# Shaping a minibinder against a 2'-5' RNA ligase

The surface this binder covers, on a 2'-5' RNA ligase from Halobacteroidaceae, is formed mainly by two helical stretches and an adjoining loop. Leucines and isoleucines make much of it hydrophobic, with lysines, glutamates, an asparagine and a tyrosine alongside. All structures and binding effects described here come from computation, not experiment.

Target sequence: MEADLSNELFIVLTLPQKDLSAALKIQELISKEYNLYPHNNYPELHITLNRINKKEITTGKKILNEIATDINKVNINITNLECLMTKESFIVLEVKETETLTKLANKLHSKLTQAGISSINNYNNWKFHITLISNFLTANPIPQPELKKLCLNLDGLGQPISTSAKAIEIWRPTLDSDKKVITSIKL

Starting binder, 69 residues: SQLSPEEQEERIKEGEEILKEMKGKSREEMKKILKDNKDKIKEMGKQNNPELRTLYAIFVVIAILLFSS

Modelled complex:
Amino acid sequence: MEADLSNELFIVLTLPQKDLSAALKIQELISKEYNLYPHNNYPELHITLNRINKKEITTGKKILNEIATDINKVNINITNLECLMTKESFIVLEVKETETLTKLANKLHSKLTQAGISSINNYNNWKFHITLISNFLTANPIPQPELKKLCLNLDGLGQPISTSAKAIEIWRPTLDSDKKVITSIKL
Amino acid sequence: SQLSPEEQEERIKEGEEILKEMKGKSREEMKKILKDNKDKIKEMGKQNNPELRTLYAIFVVIAILLFSS
């Protein structure tokens, strides 16, 4: 799940904020307690479907437009908070696969792979999630002992949420709202 | 106001015991534990000590999850 922030773009699903109110309150609480985003510019909650090299913007846009013509409603089932412990700990919302999510993700990956531009190897093991808290793009990273303690004590908490994706977008890895969204296609 | 370092350590131990008490409890039991310890939890959030602020954050997230539906 490690991205190369200087060279990669993210292809994401966005979500209706009205369906994520508890998660947004948690993001705000923790972000304020640790002063993660001093300008209150919290990262938008999203599901990453794939990554591409930044030099492939034109091809990425073309593929998204091709896929968007056939996309129906994409169902998103969120189960609970989860602690992902890789090199650093991430507090995420676990996303269960649905037929529509899997179909979209596999079609996207197939087209990106045929064009030779996907940055993800072994996509069969790709796990969908919504990052809620991490040190990604923070002004004041949470020290690992504290982040691990938060993460482990919150693992498994929360109630299931059913929603559907709002849009498929290509993003730069930035908090600058003027530069983040390269393309957006409503679903 | 800030507690002495010794008092802060005592509050850390108390916070850890509250977490331990909540482990494995039902939704309603956890709500009661949080309500019974509300003043202690609020005091944690006033301290500059990183461990107390982390405990505070944990308790408030749990409260959001328990009371927001």

The binder relies on its third helix. There, V60, V61, I62, I64 and L65 cover a patch that includes target I26, L29, I30, L154 and L157, while binder I58 rests against target K149, L150 and N153. Binder T54 hydrogen-bonds to target Y34, and binder R53 forms a salt bridge with target E33. From the binder's first helix, E16 pairs with target K149.

Each step mutates the parent sequence, meaning the best design so far, and is judged against it.

## Step 1: I64Y

I64Y comes out ahead in the prediction. Isoleucine touches target K25 and I26, and tyrosine keeps both while reaching A22 and L29, so broader coverage of this helix may explain the gain. Elsewhere, binder P50 meets target E146, and binder R53 trades its salt bridge to target E33 for packing against E33 and Y34. The mutation joins the parent sequence.

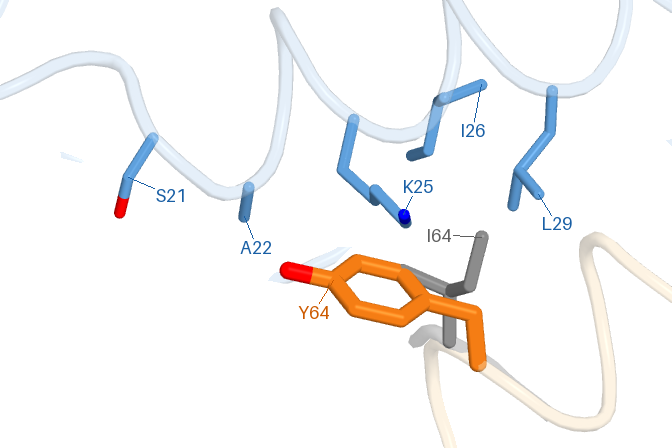
Binder I64Y, with the old side chain in gray, the new one in orange, and target S21, A22, K25, I26 and L29 in blue. These views use one predicted model apiece and draw its polar contacts as dashes; the text counts only contacts that most of the models share.

## Step 2: L65F

The calculation disfavors L65F. Near the end of the third helix, leucine sits against target I26 and L157. Phenylalanine retains these and adds target L81 and G158, so lost contacts do not explain the result. Perhaps a rigid ring fits less comfortably here. Leucine stays.

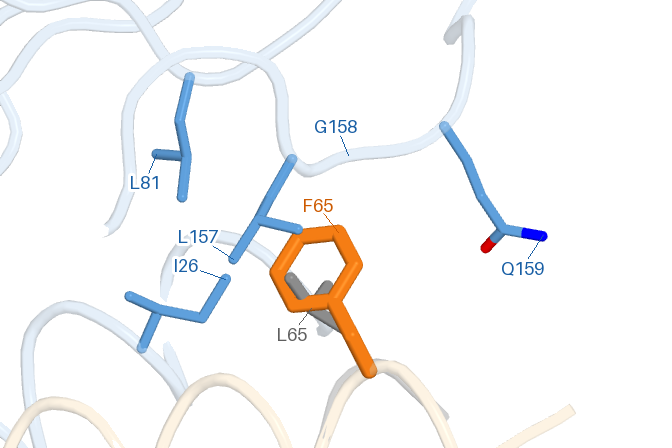
Binder L65F with target I26, L81, L157, G158 and Q159.

## Step 3: A57R

A57R is expected to hurt. Alanine, in the third helix, only grazes target E33, Y34 and L150. Arginine lies against target E33 and forms a salt bridge with it, as binder R53 now does too, at the expense of its own packing. Two arginines sharing a glutamate beside hydrophobic surface may not repay the cost of shedding water, and the mutation is dropped.

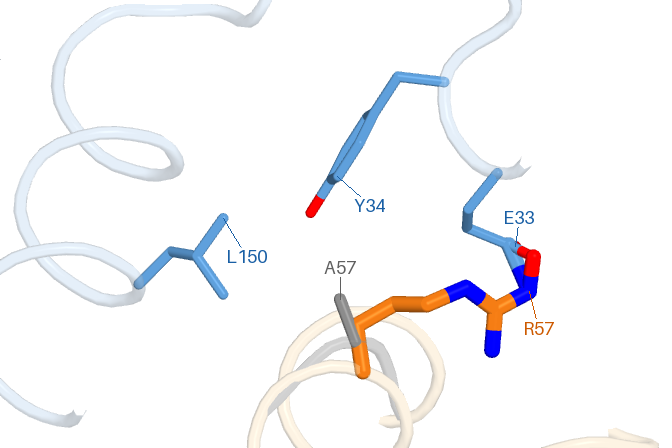
Binder A57R beside target E33, Y34 and L150.

## Step 4: R53W

With R53W, the design falls far behind in the prediction. In the parent sequence, arginine lies along target E33 and Y34 and forms a salt bridge with target E146. Tryptophan is bulky and cannot supply that charge, either of which could matter. The variant has no reliably predicted binding position, so its contacts are unknown, and arginine remains.

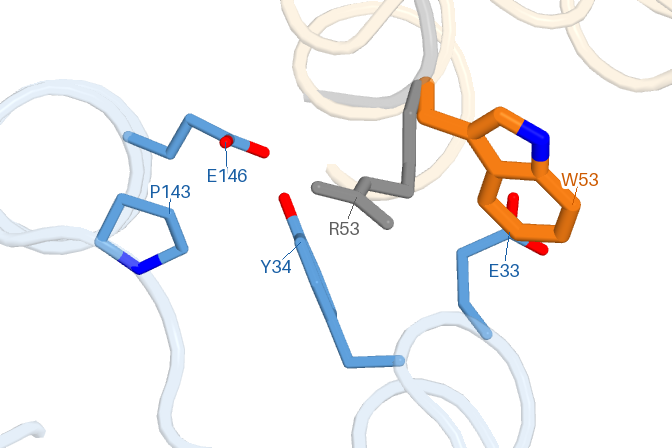
Binder R53W, laid onto the parent sequence's pose, with target E33, Y34, P143 and E146.

## Step 5: T54D

T54D is strongly disfavored by the calculation. Threonine does two jobs, hydrogen-bonding to target Y34 and nestling against target K149 and L150. With aspartate, the binder cannot be placed with confidence. A plausible cause is that aspartate lacks threonine's methyl group and brings a charge next to a leucine. The parent sequence is unchanged.

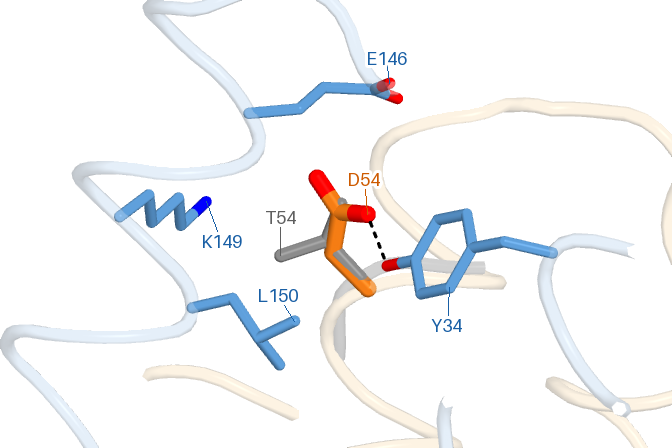
Binder T54D among target Y34, E146, K149 and L150.

## Step 6: I58Y and Y64W

Together, I58Y and Y64W are expected to give a far weaker binder. Beforehand, binder I58 touches target L150 and N153, and binder Y64 covers target A22, K25, I26 and L29. Afterward, no dependable arrangement of the complex emerges. The larger side chains may crowd the interface, but neither can be blamed alone, and both are discarded.

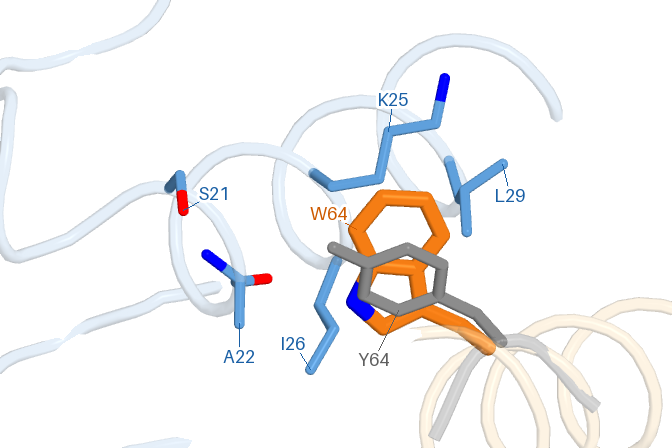
Binder Y64W, overlaid on the parent sequence's pose, with target S21, A22, K25, I26 and L29.

## Step 7: P50N and I58M

The pair P50N and I58M comes out behind in the prediction. Asparagine touches target E146 as proline does, and methionine keeps isoleucine's contacts with target L150 and N153. Binder R53, however, loses its salt bridge to target E146. That loss or the added flexibility could be responsible. Neither mutation is kept.

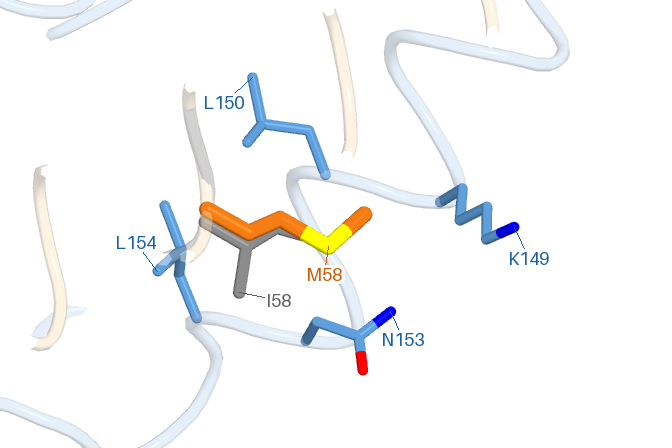
Binder I58M with target K149, L150, N153 and L154.

## Step 8: T54H

T54H is expected to hurt considerably. Histidine preserves the hydrogen bond to target Y34 but loses threonine's packing against target K149 and L150. Binder P50 and R53 also let go of target E146. The hydrogen bond alone therefore seems insufficient, and threonine is retained.

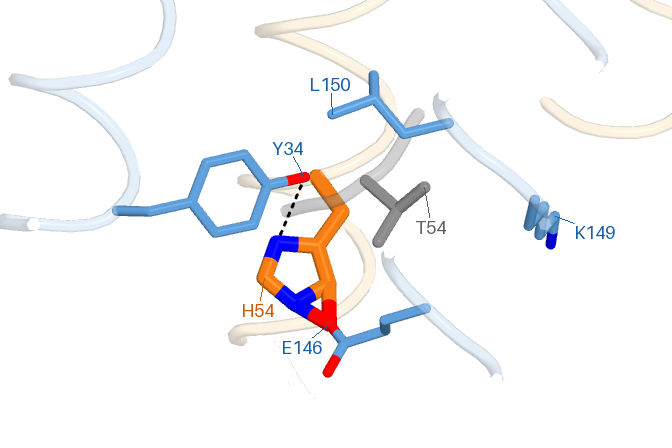
Binder T54H near target Y34, E146, K149 and L150.

## Step 9: T54Q

The prediction puts T54Q far behind. Glutamine hydrogen-bonds to the backbone of target E146, giving up the bond to target Y34 and the packing against K149 and L150. Taken with aspartate and histidine, this suggests that the site suits a compact, uncharged residue able to bond and pack at once. Threonine stays.

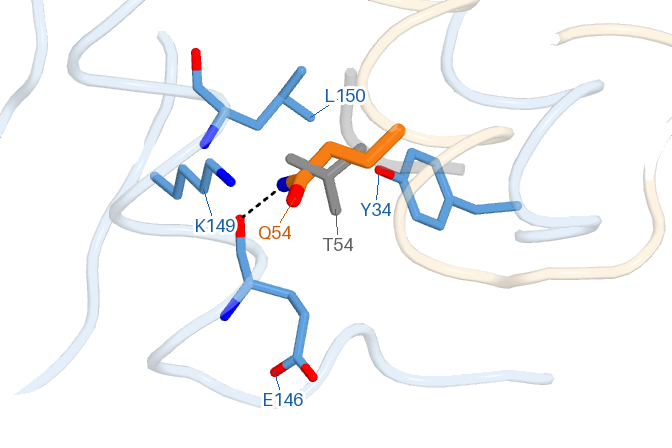
Binder T54Q with target Y34, E146, K149 and L150.

## Step 10: A57L

A57L is favored by the calculation. Where alanine hardly reaches the target, leucine settles against target I30, E33 and Y34. This apparently outweighs the contacts lost between binder Y56 and target E33, and between binder Y64 and target L29. Since arginine is disfavored here, the benefit probably comes from filling the space with a nonpolar side chain. The parent sequence now carries A57L and I64Y.

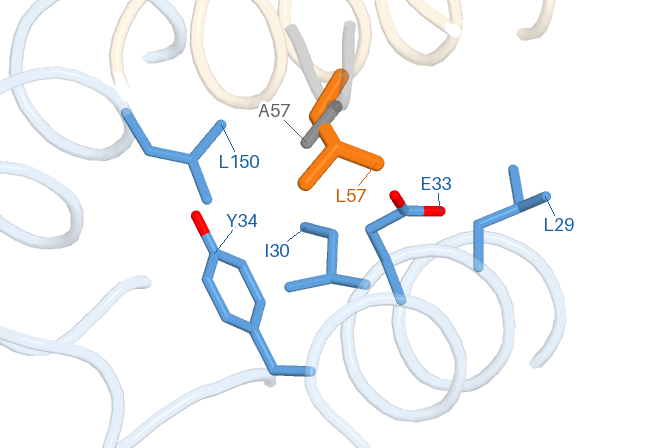
Binder A57L with target L29, I30, E33, Y34 and L150.

## Step 11: I62M and L65Y

Combining I62M with L65Y is expected to weaken binding greatly. Methionine keeps isoleucine's contact with target L157. At binder position 65, leucine touches target I26, L157 and Q159, whereas tyrosine leaves L157, adds A22 and G158, and hydrogen-bonds to the Q159 backbone.

The whole binder shifts: its K23 bonds to the backbone of target D155, while its R53 loses target E33, Y34 and E146. Accommodating tyrosine may drive this movement, although methionine's part cannot be separated. Both mutations are dropped.

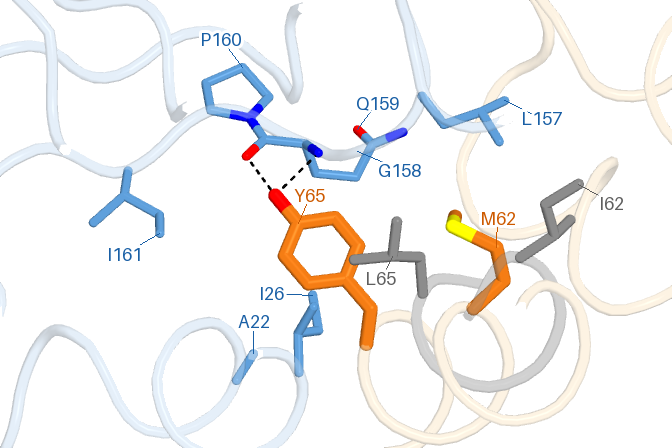
Binder L65Y and I62M with target A22, I26 and L157 through I161.

## Step 12: P50H and I58E

The calculation heavily disfavors P50H with I58E. Both positions keep their neighbors and gain hydrogen bonds, histidine to target E146 and glutamate to target N153. Yet glutamate also places a charge against target L150, and binder R53 switches its salt bridge from target E146 to E33 and loses its packing. Burying that charge may cost more than the bonds return, though histidine could contribute. Neither carries forward.

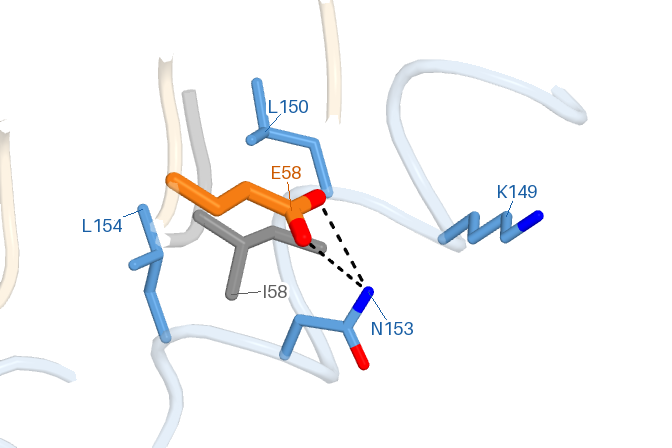
Binder I58E beside target K149, L150, N153 and L154.

## Step 13: L65M

L65M yields what is expected to be a weaker binder. Like leucine, methionine touches target I26 and L157, but it exchanges Q159 for L81. Binder R53 again moves from target E146 to a salt bridge with E33. Considering phenylalanine and tyrosine too, leucine's compact, branched shape may simply fit better, and it remains in the parent sequence.

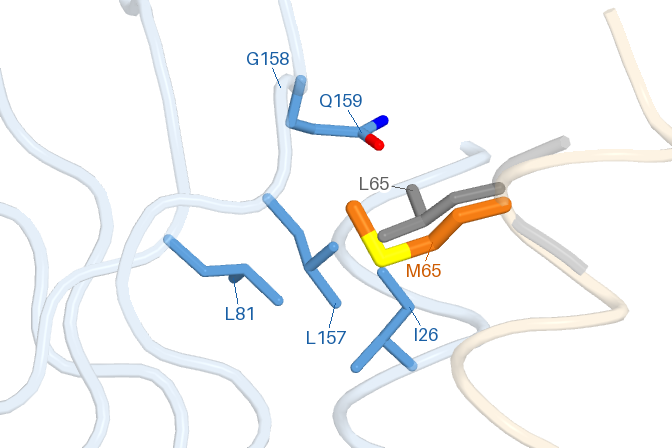
Binder L65M with target I26, L81, L157, G158 and Q159.

## Step 14: L19F

L19F comes out behind in the prediction. This leucine, in the binder's first helix, only brushes target N153. Phenylalanine makes fuller contact, but binder E16 loses its salt bridge to target K149, and binder I58 loses touch with target L150. The ring seems to disturb more than it adds and is not kept.

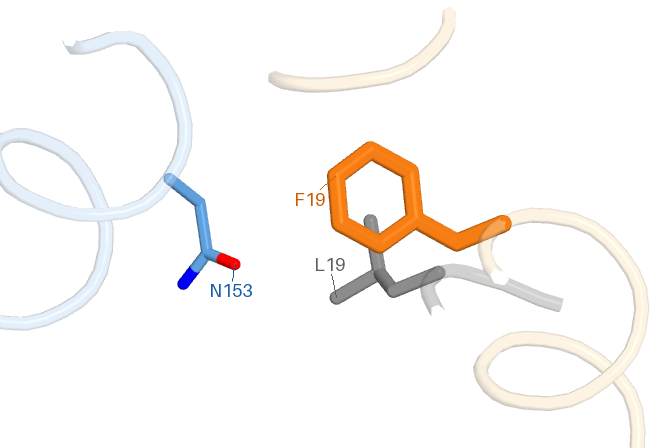
Binder L19F next to target N153.

## Step 15: V61I and Y64L

V61I and Y64L together are expected to help. Isoleucine meets the same target residues as valine, I26, I30 and L154, with an extra carbon that may fill this hydrophobic spot more snugly. Leucine keeps tyrosine's contacts with target K25 and I26 but gives up A22.

Nearby, binder L55 gains target K149, binder L57 exchanges target Y34 for L29, and binder R53 moves its salt bridge from target E146 to E33. Neither mutation is tested alone, so the credit belongs to the pair, and both are kept.

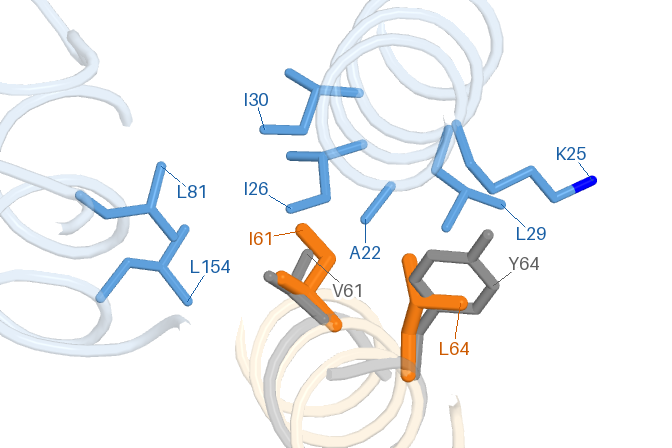
Binder V61I and Y64L with target A22, K25, I26, L29, I30, L81 and L154.

## The final design: A57L, V61I and I64L

The best design overall differs from the start by A57L, V61I and I64L, the last reached by way of tyrosine. It comes out far ahead of the starting binder in the prediction, and its interface is modelled with confidence.

Final sequence: SQLSPEEQEERIKEGEEILKEMKGKSREEMKKILKDNKDKIKEMGKQNNPELRTLYLIFVIIALLLFSS

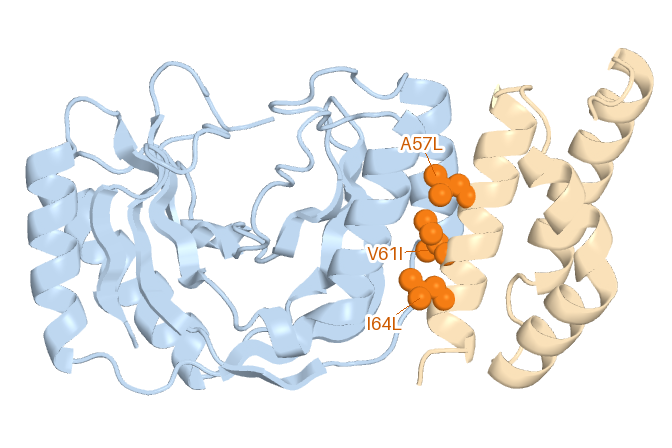
The final complex, with the target in pale blue, the binder in pale orange and the side chains that differ from the start as orange spheres.

## What this target wants from a binder

The predictions favor a helix presenting branched, nonpolar side chains. Binder L57 covers target L29, I30, E33 and L150, and binder I61 meets target I26, I30 and L154, with binder I58, I62, L64 and L65 completing the face. Binder position 64 appears to have some latitude, since tyrosine and leucine each occur in a favored design.

Among the polar contacts, the calculation strongly prefers threonine at binder position 54, where it both bonds to target Y34 and fits against K149 and L150. Favored designs also keep binder R53 paired with target E33 or E146, and the final one retains the bridge from binder E16 to target K149.

The predictions argue against aspartate, histidine or glutamine at binder position 54, arginine at 57, tryptophan at 53, phenylalanine at 19, and phenylalanine or methionine at 65. Replacements at binder positions 50, 58 and 62, like tryptophan at 64 and tyrosine at 65, are tested and disfavored only in pairs, so their individual effects remain uncertain. An added hydrogen bond or salt bridge does not by itself improve the prediction, which favors well-fitted hydrophobic packing with the threonine anchor left intact.